Student: What is the target?

Tutor: A DUF5678 domain-containing protein from the Parcubacteria group, possibly just one domain of it.

Student: The binder is a nanobody, numbered sequentially along its chain.

The target sequence: MSEKFIGKNIKLSLEFDRYLSKHPDTFKKIPKGACVVITVKGDDAFNRQSKILVDKTRTKTRKCIEARKEGSRWILQPSAV

The starting design: QVKLQESGGGLVQPGESLTLSCAVSVRISSFNAMGWYRQAPGKQREMVASIILDSETLYLDSVKGRFTVSRDNTKNTVKLQMNSLKPEDTAIYYCNALSLDGGIRDTYWGQGTQVTVSS

Structure prediction before any mutation:
């Protein structure tokens, strides 16, 4: 796993945390203890690597939610995993 | 069990300084980022400062040059040095930690410490 991917994922996760602090209605939609995977609209390479890592982390019975960055907005949607 | 405990809050005059400290029940090297958020009455919580891994820092624009975030792996603490405090810095300050394991993010929060700068 590249340092570039790890660094980007950390920064996006911090950006998502800042977004949630300003959008309590979005925060309410995330179940407690839910697995959250970060993706970015238009970045297929990042999205593929992010989803591969979640699959390997063995989230068999846990519900995971995709947090997808689309410009300045974040969209929550069910994850395949 | 990850526990974060803030200390160092209090009442100060404008222009004075405070140092906030966050004690962590696990090694802080296990987190990808740590930092501080604040929430003033009637306002939304906002990020104040973050330290990513062990060196890169991010700051809210209104605190740049006045606040410094740092981590001490030996004492297992994260600190926020707050200089030149202003009434608008009045808020509850929360310590925050981010773990990213296999693409899955987990976040941890302290209970908060009150900082009041008299107007």
């Amino acid at each position: 796993m590249s340092e570039k991917f790890i660094g980007k994922n950390i920064k996006l996760s911090l950006e998502f945390d800042r977004y949630l602090s300003k959008h309590p209605d979005t925060f309410k939609k995330i179940p407690k203890g839910a697995c959250v995977v970060i993706t970015v609209k238009g970045d297929d390479a990042f999205n593929r690597q992010s989803k591969i890592l979640v699959d390997k982390t063995r989230t068999k019975t846990r519900k995971c939610i995709e947090a997808r960055k689309e410009g300045s907005r974040w969209i929550l949607q069910p994850s395949a995993v | 069990q990850v526990k974060l405990q803030e200390s160092g809050g209090g009442l100060v005059q404008p222009g004075e300084s405070l140092t906030l400290s966050c004690a962590v029940s696990v090694r802080i090297s296990s987190f990808n980022a740590m930092g501080w958020y604040r929430q003033a009455p009637g306002k939304q919580r906002e990020m104040v400062a973050s330290i990513i891994l062990d060196s890169e820092t991010l700051y809210l624009d209104s605190v740049k040059g006045r606040f410094t975030v740092s981590r001490d792996n030996t004492k297992n603490t994260v600190k926020l040095q707050m200089n030149s405090l202003k009434p608008e810095d009045t808020a509850i300050y929360y310590c925050n930690a981010l773990s990213l394991d296999g693409g899955i993010r987990d976040t941890y929060w302290g209970q908060g410490t009150q900082v009041t700068v008299s107007s």

Where do they meet?

Tutor: Mainly along a helical stretch of the target carrying Ile10, Leu14, Asp17 and Arg18, and at a strand containing Cys35 and Val36. All structures and outcomes here are computed, not measured in experiments.

Student: What does S50R+T107K do to the binder?

Tutor: Ser50 in CDR2 grazes target Leu14, and Thr107 in CDR3 grazes target Asp17. The pair ranks lower than the start, our working design, with no reliable binding mode. Arginine may be repelled by target Arg18, but the two edits can't be separated.

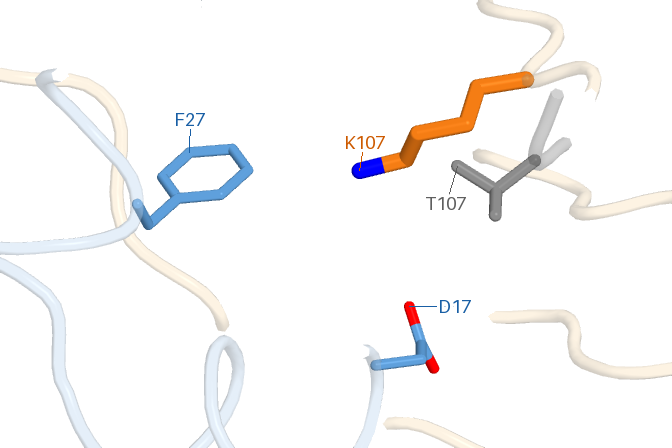
T107K near target Asp17 and Phe27, with the old side chain gray, the new one orange and target residues blue. The close-ups each come from a single predicted structure, whose polar contacts are dashed; the discussion ignores those that don't recur across predictions.

Student: And G103N?

Tutor: Gly103 in CDR3 lightly touches target Asn9, Val36, Val37, Leu53 and Val54. This design is predicted to bind more weakly, and its placement is uncertain. Asparagine may be too large or polar for this mostly greasy spot.

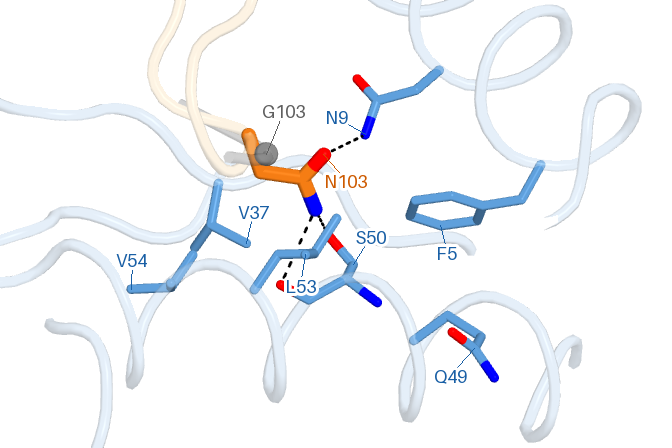
G103N amid target Phe5, Asn9, Val37 and Leu53.

Student: What about L100S+G103L?

Tutor: Besides that glycine, this replaces CDR3's Leu100, which lies against target Asn9 and Ile10. It ranks lower, without a dependable model of the complex. Serine offers less hydrophobic surface, and leucine might crowd position 103.

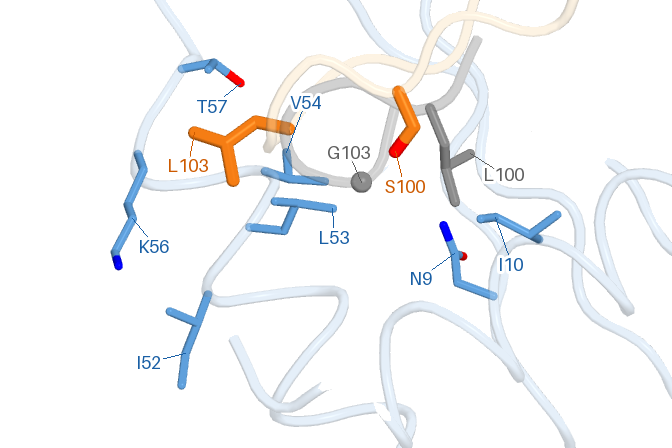
L100S+G103L with target Asn9, Ile10, Leu53 and Val54.

Student: How does L100I+I104V fare?

Tutor: Leu100 meets target Asn9 and Ile10, while Ile104, also in CDR3, rests on target Cys35 and Val54. The ranking is about the same, so the working design stays. Both replacements keep those partners, suggesting that similar branched hydrocarbons can do the job.

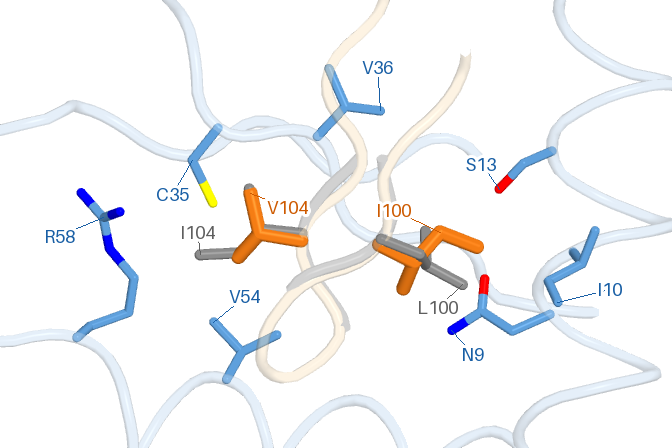
L100I+I104V beside target Asn9, Ile10, Cys35 and Val54.

Student: And A33L+L98M?

Tutor: Ala33 in CDR1 contacts target Leu14, and Leu98 in CDR3 contacts both Ser13 and Leu14. Predicted binding is much weaker, with no trustworthy arrangement. Two longer side chains may overfill the space around Leu14, though either could be responsible.

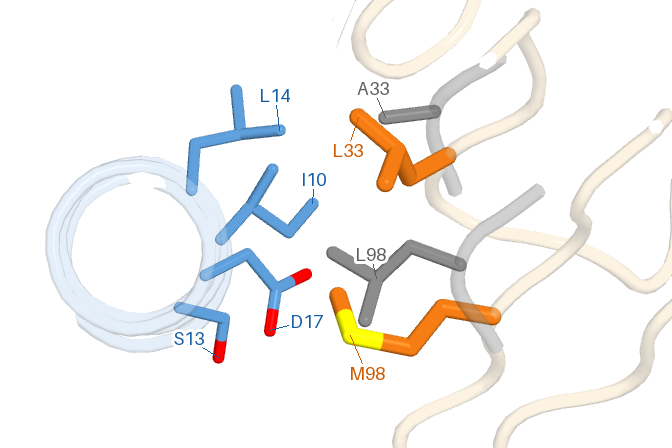
A33L+L98M around target Ser13 and Leu14.

Student: What happens with N32L?

Tutor: Asn32 in CDR1 leans on target Ile10. The edit ranks far lower, and the docking is unreliable. Leucine looks a natural partner for isoleucine, so that contact doesn't explain it. Perhaps asparagine supports the loop's shape.

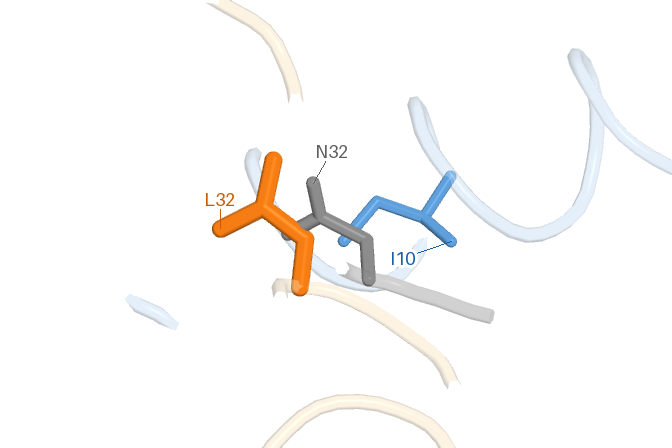
N32L next to target Ile10.

Student: What of I104H?

Tutor: Ile104 covers target Cys35 and Val54. With histidine, the design is expected to bind more weakly and has no well-defined position. A polar ring probably suits that hydrophobic patch poorly.

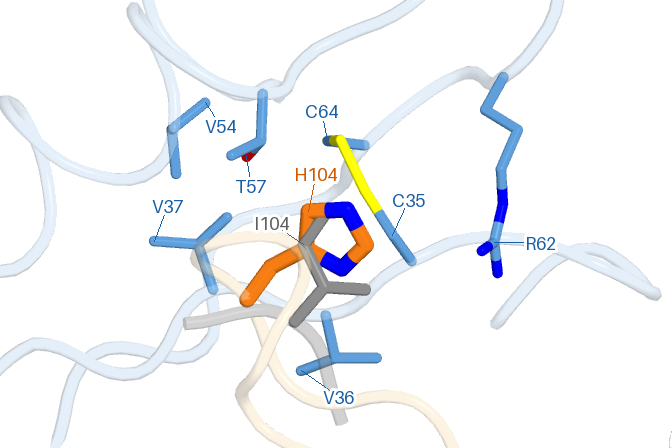
I104H near target Cys35, Val36 and Val54.

Student: And L58I+G103M?

Tutor: Leu58 in CDR2 brushes target Leu14 and Arg18, and Gly103 skims the patch around target Val37 and Leu53. The result ranks lower, with uncertain geometry. Every larger residue tried at 103 so far has accompanied a drop, suggesting limited room, although L58I could contribute.

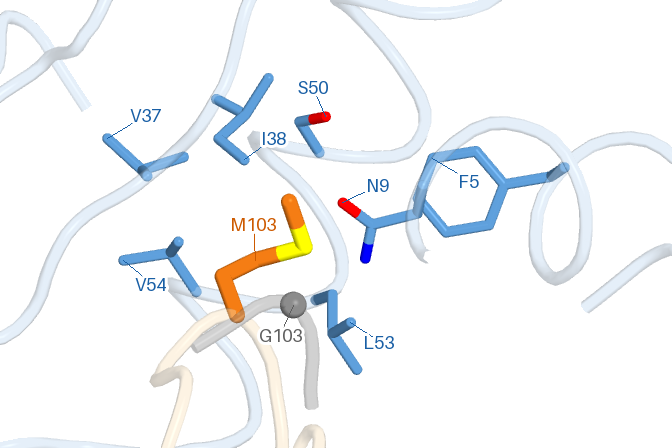
G103M among target Phe5, Val37, Leu53 and Val54.

Student: How about N32D+I104V?

Tutor: The binder's Asn32 touches target Ile10, and its Ile104 touches Cys35 and Val54. Modelled binding is weaker, and no convincing complex emerges. Valine was tolerated alongside L100I, so suspicion falls on placing aspartate's charge beside Ile10.

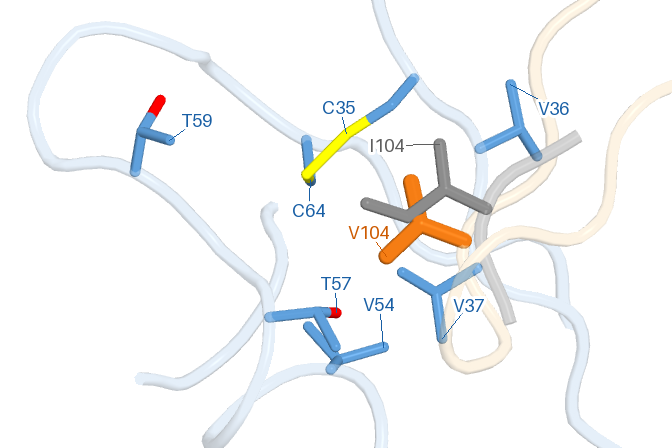
I104V facing target Cys35 and Val54.

Student: What does S50D do?

Tutor: The binder's Ser50 only grazes target Leu14. This edit is predicted to bind more tightly and becomes the working design. Asp50 sits against Leu14 and forms a salt bridge with target Arg18. Framework Tyr37 gains a hydrogen bond to Arg18's backbone and contact with target Ser21, while binder Leu98 reaches Ile10. Complementary charge likely settles this face, which also fits arginine's poor showing here.

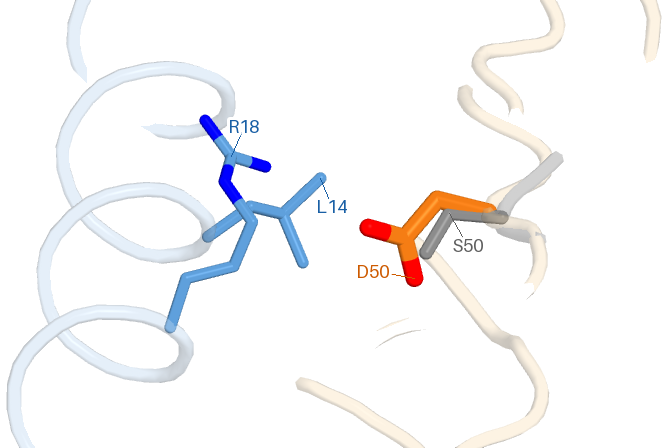
S50D with target Leu14 and Arg18.

Student: And N32L, now with Asp50 present?

Tutor: Asn32 still rests on target Ile10. Again the design ranks far lower and lacks a credible placement. Whatever asparagine supplies, Asp50 apparently cannot make up for it.

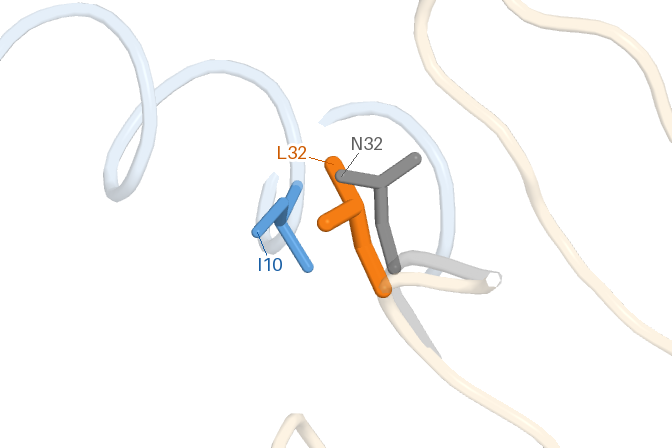
N32L alongside target Ile10.

Student: What about S99R+G103A?

Tutor: Ser99 in CDR3 has no consistent target contact, and Gly103 lightly meets target Val36, Leu53 and Val54. The pair ranks higher and is carried forward. Ala103 nestles against the target's Phe5, Ser50 and Leu53, while Arg99 finds no regular partner. Binder Tyr37 adds contact with Asp17 and binder Arg105 hydrogen-bonds to Ser13, though binder Gly102 loses its backbone hydrogen bond to Thr57. A methyl group plausibly fills a space too small for bigger side chains, but Arg99 may help indirectly.

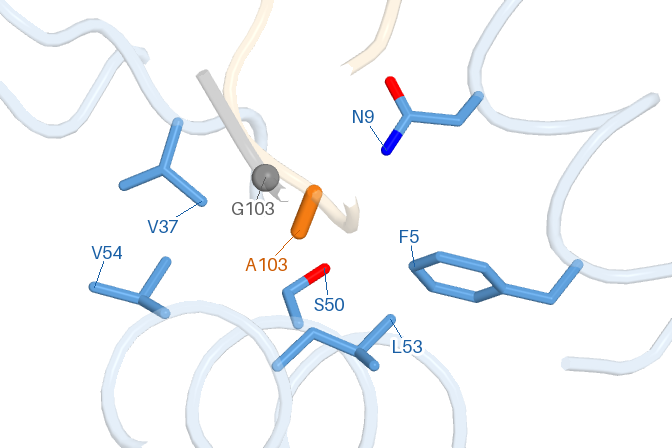
G103A amid target Phe5, Ser50 and Leu53.

Student: And I52N+G102M?

Tutor: Ile52 in CDR2 spans target Ile10 and Leu14, and Gly102 in CDR3 brushes target Met1, Phe5 and Leu53. Much weaker binding is predicted. The binder shifts: Met102 reaches target Leu53 and Lys56, but Asn52 holds no lasting contact. Tyr37 loses its Asp17 contact and its hydrogen bond to Arg18, and Asp50 leaves Leu14. New CDR3 contacts with target Ser13 and Val36 apparently don't compensate. Either lost hydrophobic packing or added bulk could drive the shift.

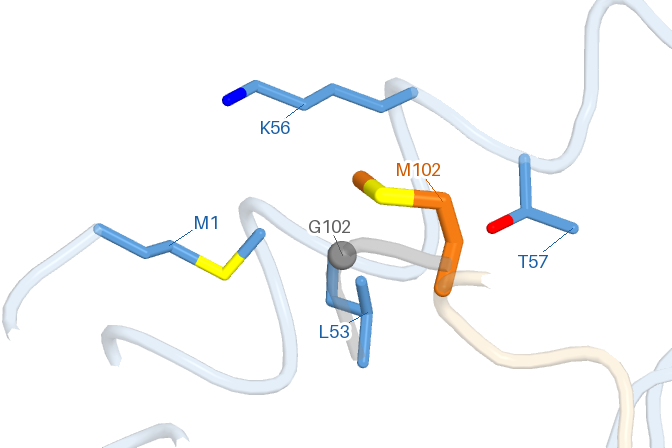
G102M near target Leu53 and Lys56.

Student: What does L100M change?

Tutor: Leu100 lies on target Asn9 and Ile10. Methionine ranks lower. It keeps Ile10 and trades Asn9 for Ser13, while binder Ile52 loses Ile10 and Ala103 loses target Phe5. The longer, unbranched chain seems to disturb neighboring packing.

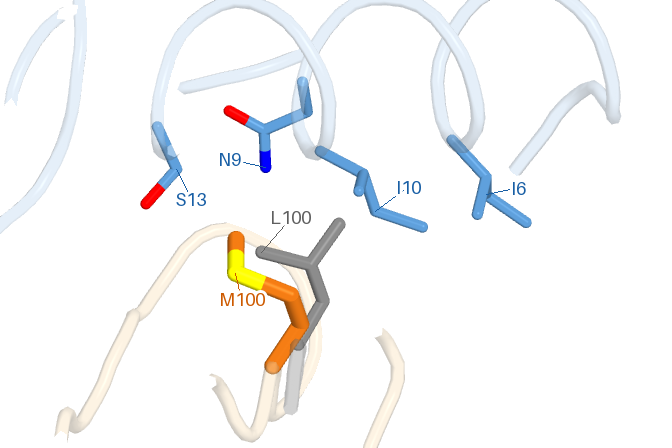
L100M beside target Asn9, Ile10 and Ser13.

Student: How does A33G+D50N do?

Tutor: The binder's Ala33 and Asp50 both press on target Leu14. The pair is predicted to bind far more weakly. Asn50 retains Leu14, but Gly33 has no stable contact. Binder Leu100 picks up Ile6, while Tyr37 loses its Asp17 and Ser21 contacts and its hydrogen bond to Arg18. Removing the methyl group, the charge near Arg18, or both probably loosens this face.

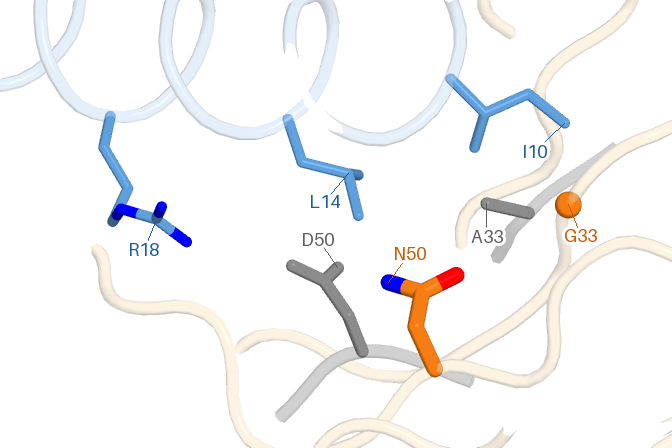
A33G+D50N with target Ile10, Leu14 and Arg18.

Student: And L53R+N96S?

Tutor: The binder's Leu53, in CDR2, contacts target Ile10, and Asn96 in CDR3 grazes target Asp17. This ranks higher and becomes the working design. Arg53 only skims target Glu3, Ile6 and Ile10, and Ser96 has no persistent contact. Binder Thr107 now rests against Asp17 and hydrogen-bonds to it. Arg105 switches its Ser13 hydrogen bond to that residue's backbone and loses target Phe16, and Leu100 loses Ile10. Smaller Ser96 may let Thr107 approach, or Arg53 may benefit from Glu3's charge; neither edit is tested alone.

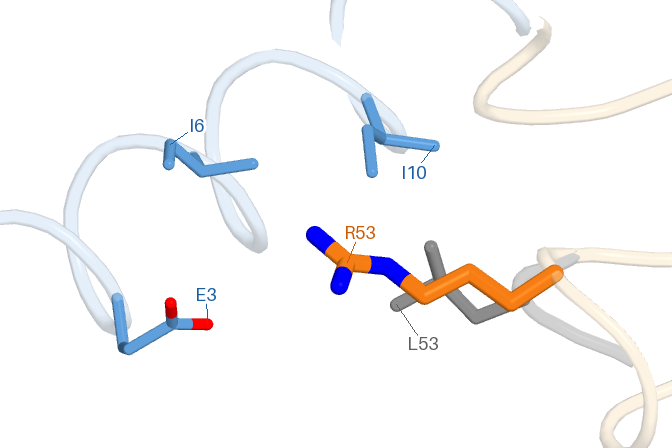
L53R near target Glu3, Ile6 and Ile10.

Student: Which design is best overall?

Tutor: That one, carrying S50D+L53R+N96S+S99R+G103A. It ranks far higher than the start, with a confidently predicted interface.

Its sequence: QVKLQESGGGLVQPGESLTLSCAVSVRISSFNAMGWYRQAPGKQREMVADIIRDSETLYLDSVKGRFTVSRDNTKNTVKLQMNSLKPEDTAIYYCSALRLDGAIRDTYWGQGTQVTVSS

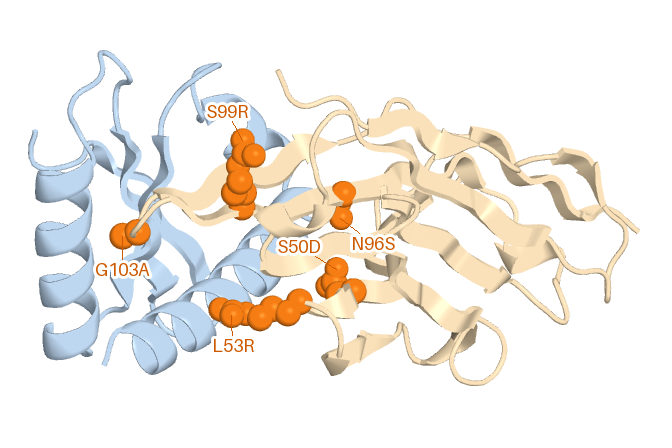
The final complex, target pale blue and binder pale orange, with side chains that differ from the start as orange spheres.

Student: So what does this target want from a binder?

Tutor: The predictions favor close hydrophobic packing around target Ile10 and Leu14, from binder Ala33, Ile52 and Leu98, with Asn32 retained. They favor complementary charges: binder Asp50 at Arg18, Glu56 at Lys11, and Arg105 at Asp17. Arg105 also pairs its backbone with target Val36, while binder Tyr37 and Thr107 add hydrogen bonds. In CDR3, they favor branched hydrophobic side chains at 100 and 104, and small alanine at 103.

They disfavor leucine at 32, methionine at 100, histidine at 104 and asparagine at 103. On the less certain evidence of paired edits, also avoid bulk at 33, 102 and 103, glycine at 33, aspartate at 32, a polar residue at 52, and giving up the negative charge at 50.